# Designing a minibinder against peptide-methionine (R)-S-oxide reductase

The target was a bacterial peptide-methionine (R)-S-oxide reductase.

Target sequence: MKRRTFMGLGAATAFLGGASVYALADSSEGEFEIMKSEEEWRKILTEEQFAVMRKEATERAFTSPLNDEKREGIFHCAACDLPLFSSEAKFDSGTGWPSFYEPLPDAVGYKTDFKLIYPRKEEHCSRCGGHLGHVFNDGPQPTGKRHCINGVALAFKPGETA

Starting binder sequence: QKKLKLKLSELEYYEEGYDEGSKYAMKAKGKKGIVYILYNPKTDKYKYMIFNGDVDWKPANSYEEIIKVAKKEVQ

Here is the predicted structure of the unmutated complex.
């Protein structure tokens, strides 16, 4: 059958680069463990969460209650509940968004975005691809990084340890 | 003669917190790439990036230092 041939045989092999292009496209689509349609995400997320996490909007500075969150615990992805940041890494950046000097292991992925005149490093949940914010090199020790995260993309669980 | 064309832009300036408060962004395009420059007039400090697909800002002590690097890397 031609379709099985495309998946496992000469078309893919004969197009080592070309079959890789189609596999890369599938890899792009299947990059995340959790993949849902926009309609499905709208049923799970609030309007503001959807705008931030699926459409890469930025919440208004100084509006998140998580800016003032000082308790020990773990910040999870609001969409898929993946643990993302420990309170141990949280600091007050003065920027009006929750800020962390490092994520939990394997919690986040990155891409470059060009929404400003200069490029920034976008940061998203590694499990569901939900947009979280951006990372900058102006953060504190020990990492020198500032993970500037939209509070609506986070759910805080006090008393939890990673 | 071989001037990099700079495009000046103002950024929103954050008065407090970390070095997000850069007031001015500039970019210049050469044959091999783009240099991005941020300047904070409160601190008189620069940072720059020769963009190669990764976002990695580097400090600089002066505008002239950045232009020397940019002539090597983006010209």

All structures and binding outcomes here were predicted from models of the complex, not measured.

1. The first mutant combined three binder loop changes, G21Y, F51W and W57F. G21 had no steady contact, F51 lay against target T112, F114 and P119, and W57 against target Y118. Predicted binding rose, and this mutant became the baseline. The binder shifted, with Y21 still making no lasting contact. W51 and F57 kept their predecessors' partners, and F57 added a backbone hydrogen bond to target N137. The new rings may have fitted better, but no single change could be credited.

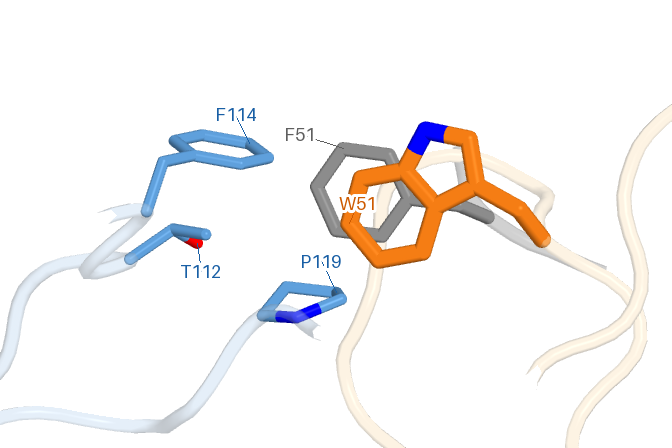
F51W beside target T112, F114 and P119, with the old side chain gray, the new one orange and target residues blue. These views use one predicted model apiece and draw its polar contacts as dashes; the text counts only contacts that most of the models share.

2. E20D shortened a loop acid that had no stable partner in the baseline. It left predicted binding about the same and was not kept. D20 also lacked a partner, while the binder moved and its E16 formed a salt bridge with target R120, to no evident net benefit.

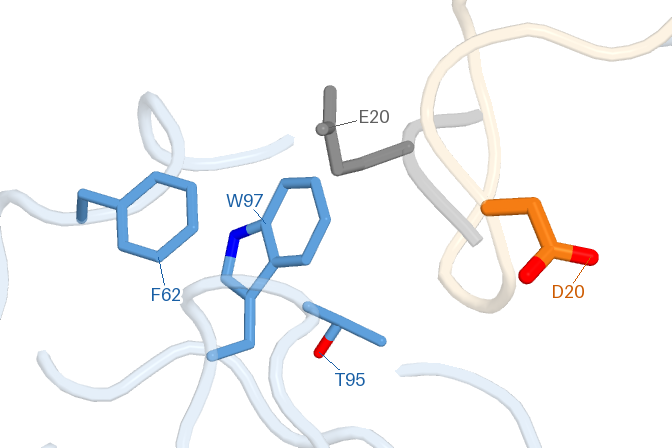
E20D with target F62, T95 and W97.

3. K27F and V55W replaced a strand lysine that grazed target I117 and a loop valine resting on target P119 and R120. Of baseline and mutant, the baseline was predicted to bind far better. The mutant could not be placed reliably, so its contacts were unknown. Either bulky ring might have crowded the interface.

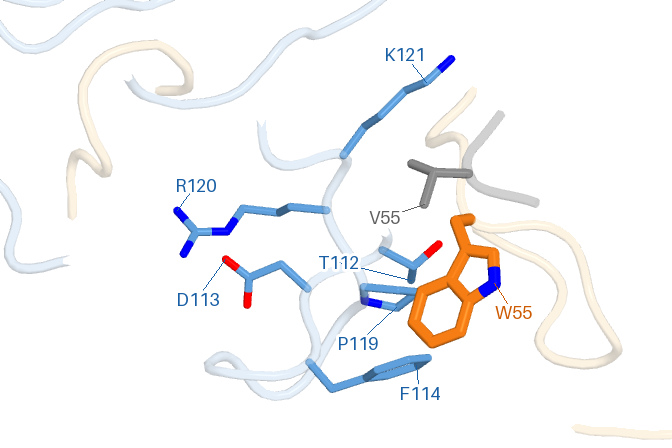
V55W, overlaid on the earlier pose, with target T112, D113, F114, P119, R120 and K121.

4. Y36K and K47L altered two strand residues. Y36 had packed against target Y118 and P119, and K47 had formed a salt bridge with target D138. The pair greatly destabilized the modelled complex, leaving no dependable pose. Losing the aromatic surface, the charge pair or both was a plausible cause.

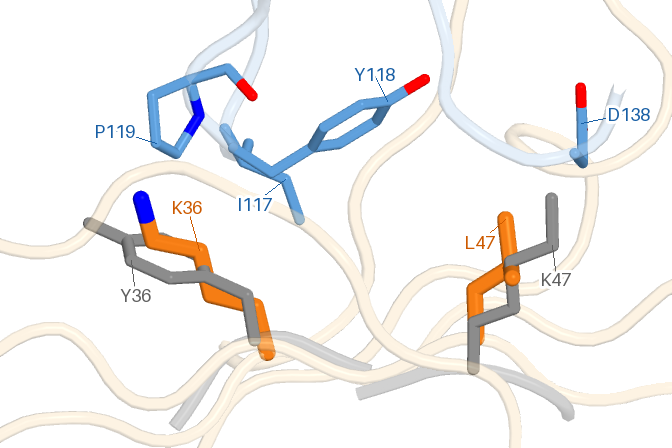
Y36K and K47L, overlaid on the earlier pose, with target I117, Y118, P119 and D138.

5. E16K reversed the charge of a strand residue with no steady contact, and W51E replaced the ring covering target T112, F114 and P119. Predicted affinity weakened. Neither new residue held on to the target. A carboxylate probably suited this largely nonpolar patch poorly, though E16K may have contributed.

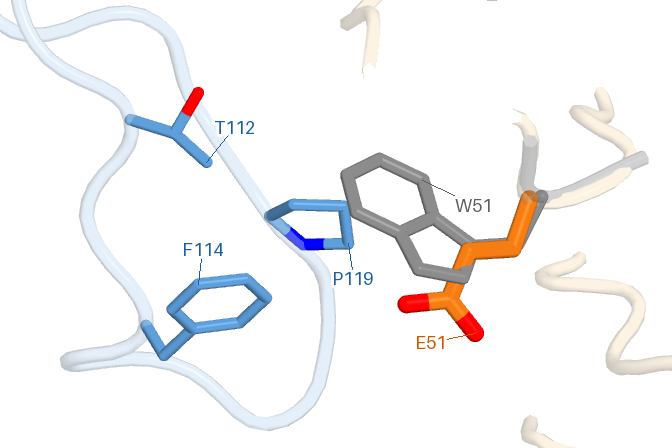
W51E with target T112, F114 and P119.

6. S22H, in a strand, and D54E, in a loop, changed two residues without lasting target contacts. Modelled binding moved upward, and the mutant became the baseline. The pose shifted, but neither new side chain engaged the target, so the contacts did not explain the gain.

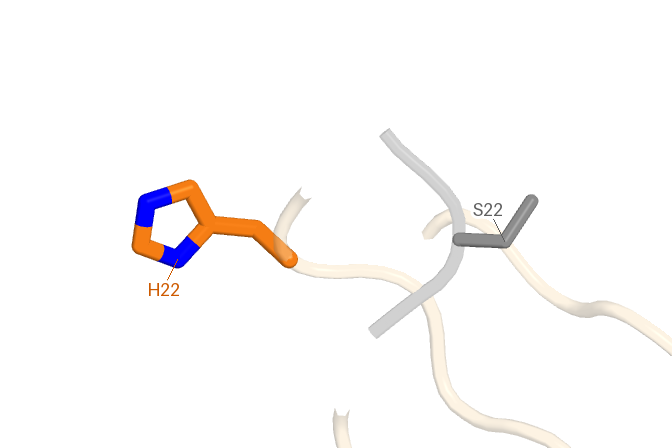
S22H, with the old binder overlaid on the new pose and no target residue close enough to draw.

7. E20P, Y36E and V55L came together. E20 had brushed target T58, Y36 had lain against target Y118 and P119, and V55 against target P119 and R120. The changes sharply weakened predicted binding, and no trustworthy pose emerged. Proline restricts the backbone, glutamate lacks a ring for packing, and leucine is longer than valine; any of these could have mattered.

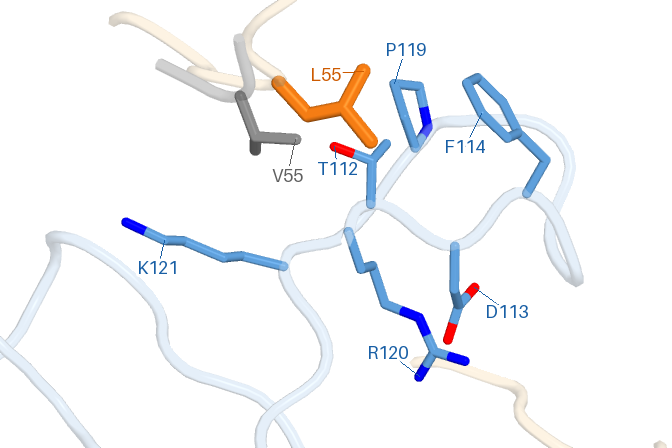
V55L, overlaid on the earlier pose, with target T112, D113, F114, P119, R120 and K121.

8. E20G, V55A and D56N trimmed two side chains and neutralized a third. E20 had skimmed target T58, V55 had rested on target P119 and R120, and D56 had hydrogen-bonded to target N137. The baseline was the better predicted binder by far, and the mutant's placement was uncertain. A looser backbone, reduced packing or an altered hydrogen bond might each have been responsible.

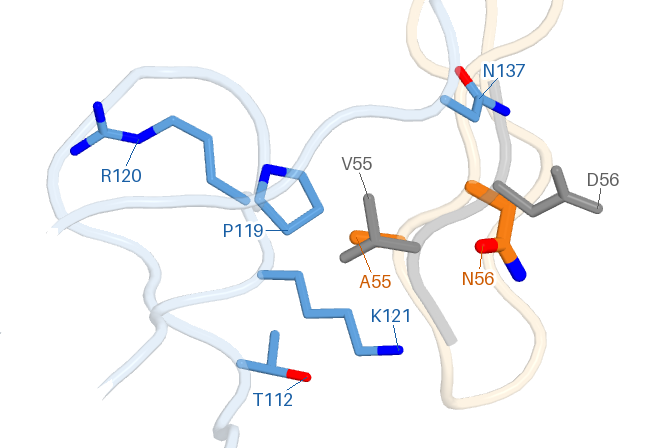
V55A and D56N, overlaid on the earlier pose, with target T112, P119, R120, K121 and N137.

9. L11Q put a polar amide in place of a loop leucine that had no steady target contact. The change destabilized the predicted complex. Q11 found no partner either, although the binder moved. The contacts offered no explanation; perhaps leucine supported the binder's own fold.

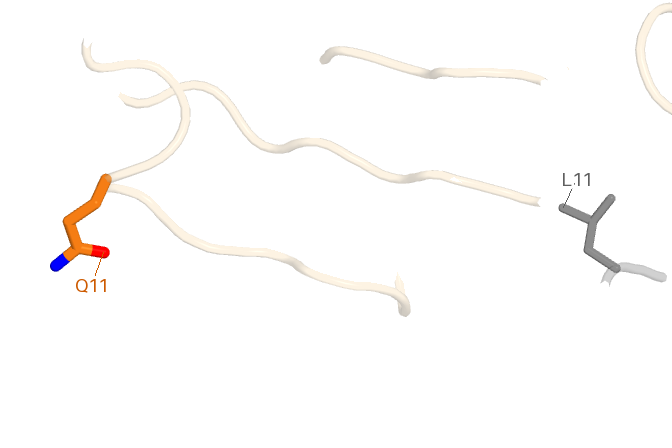
L11Q, with the old binder overlaid on the new pose and no target residue close enough to draw.

10. E16D shortened an acid that grazed target I117. F57Y added a hydroxyl to a ring that packed against target Y118, at a position whose backbone bonded to target N137. Computed affinity fell. In a shifted pose, D16 hydrogen-bonded to target Y118, while Y57 kept the N137 bond but traded its packing for a hydrogen bond to the backbone of target P119. Binder D19 also reached target F136, and binder Y21 the backbone of target S93. The new contacts apparently did not repay the rearrangement.

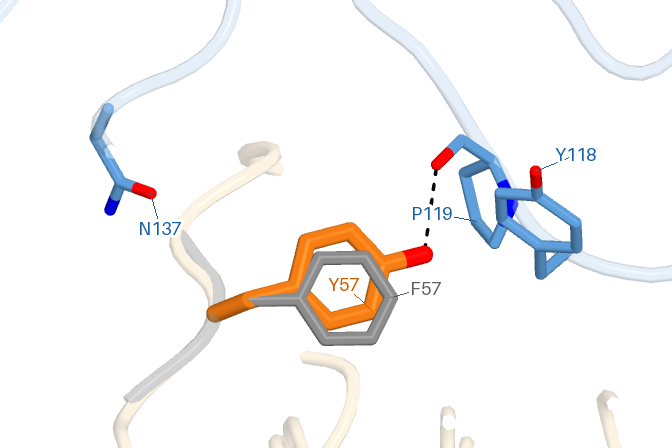
F57Y with target Y118, P119 and N137, the old binder overlaid on the new pose.

11. K23N neutralized a strand lysine that sat near another positive charge, target R146. Predicted binding went up, and this mutant became the baseline. N23 made no steady contact, but the binder settled differently: its E20 formed a salt bridge with target R120, and its Y21 packed against target F136. Relieving the repulsion probably allowed this arrangement.

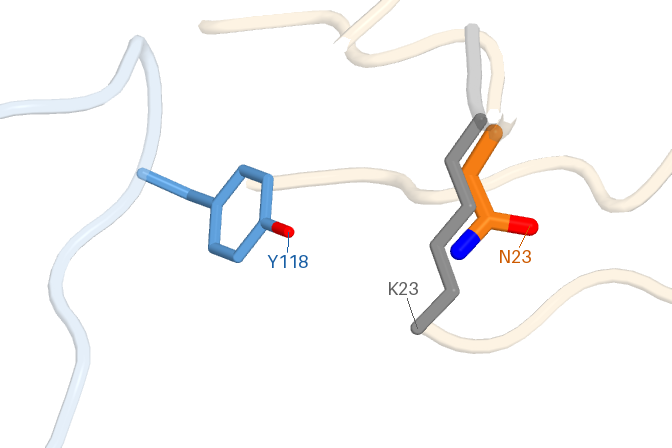
K23N with target Y118.

12. E15F, K27R and V55Q were tested together. Strand residue E15 had packed against target I117, K27 had only brushed it, and V55 had lain on target P119 and R120. The changes greatly weakened predicted binding, and the mutant had no reliable pose. Each mutant altering V55 had so far fared badly, but always with other changes present.

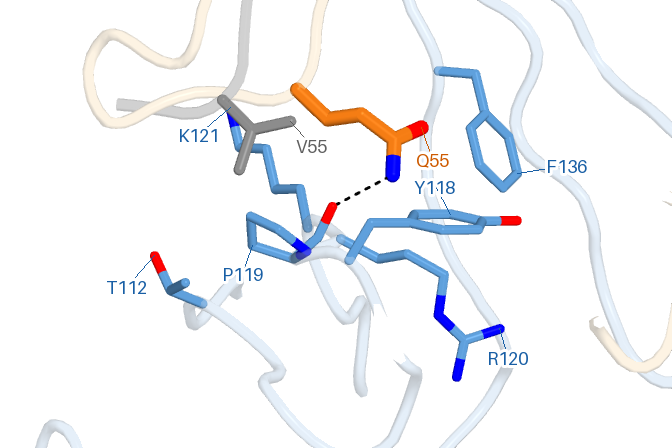
V55Q with target T112, Y118, P119, R120, K121 and F136.

13. V55W alone enlarged the valine resting on target P119 and R120. The model favored the baseline by a wide margin. W55 hydrogen-bonded to the backbone of target P119 and lay against target R120, F136 and N137. Despite its wider reach, it probably fitted worse than the compact valine. This change could have sufficed to explain mutant 3.

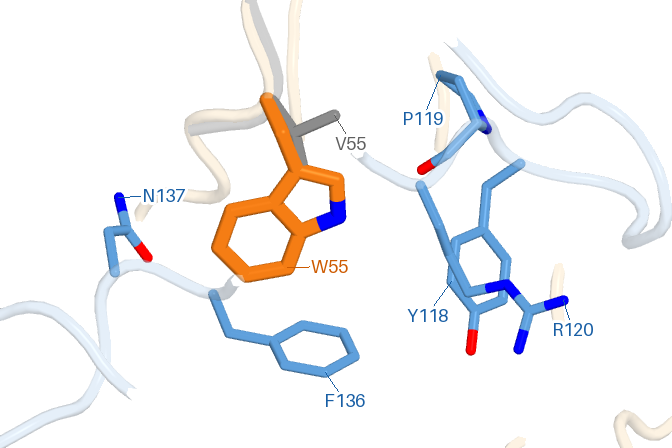
V55W with target Y118, P119, R120, F136 and N137, the old binder overlaid on the new pose.

14. E16D alone shortened the glutamate that skimmed target I117. It destabilized the modelled complex. D16 again hydrogen-bonded to target Y118, and the binder shifted, bringing its E12 against target I117 and its Y14 against target L116 and the I117 backbone. However, binder E15 left target I117, binder D19 stopped packing on target Y118, and the salt bridge from binder E20 to target R120 broke. The lost contacts were probably worth more than the new ones.

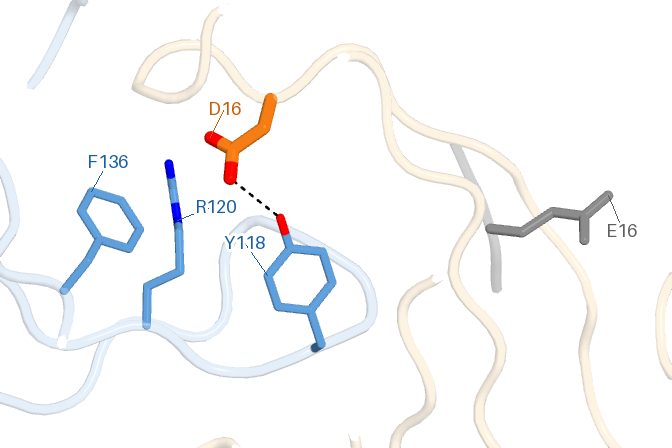
E16D with target Y118, R120 and F136, the old binder overlaid on the new pose.

15. E16D, D19R and A25V changed three strand residues. E16 had grazed target I117, D19 had both packed against and hydrogen-bonded to target Y118, and A25 had touched both target residues. Predicted affinity dropped steeply. V25 kept its partners, but D16 and R19 had none. As the pose shifted, binder E15 lost target I117, and binder Y21 lost target W97 and R120. The drop exceeded that of E16D alone, suggesting a further cost from reversing the charge at 19, adding bulk at 25, or both.

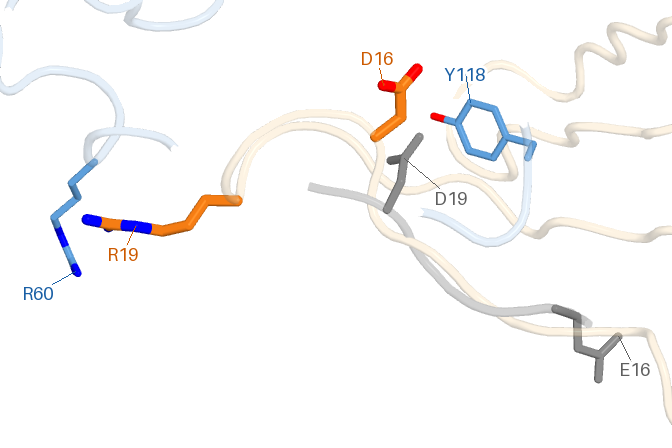
D19R and E16D with target R60 and Y118, the old binder overlaid on the new pose.

16. W51L put a smaller aliphatic side chain in place of the ring lying on target F114 and P119. Modelled binding moved downward. L51 made no steady contact, and binder F57 lost its backbone hydrogen bond to target N137. Since phenylalanine and tryptophan had reached this patch while glutamate and leucine had not, a broad aromatic face seemed necessary.

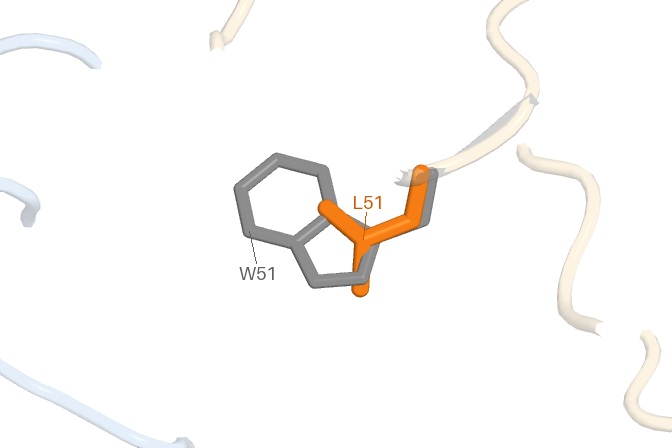
W51L, with the old binder overlaid on the new pose and no target residue close enough to draw.

The best design was mutant 11, carrying G21Y, S22H, K23N, F51W, D54E and W57F. Its interface was modelled with confidence, and it was predicted to bind far better than the starting design.

Final binder sequence: QKKLKLKLSELEYYEEGYDEYHNYAMKAKGKKGIVYILYNPKTDKYKYMIWNGEVDFKPANSYEEIIKVAKKEVQ

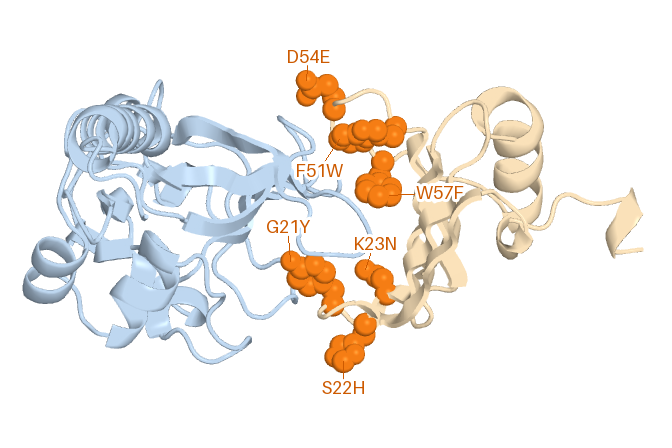
The final complex, with the target pale blue, the binder pale orange and side chains that differ from the start as orange spheres.

The predictions favored a largely nonpolar surface around the target's I117, Y118 and P119 loop, supplied by binder A25, Y36, L38, M49 and F57, with E15 and D19 alongside. They favored an aromatic ring at binder position 51 over target F114 and P119, and a compact valine at 55 against target P119 and R120. Binder Y21 added packing against target W97 and F136 and a hydrogen bond to target R120.

The favored design also paired binder E20 with target R120, K47 with target D138, D19 with target Y118, and D56 and the F57 backbone with target N137, though most of these positions were never changed singly. The predictions argued against a positive charge at binder position 23 near target R146, tryptophan at 55, leucine or probably an acid at 51, aspartate at 16 and glutamine at 11. New contacts alone did not guarantee better predicted binding, especially when they displaced existing ones.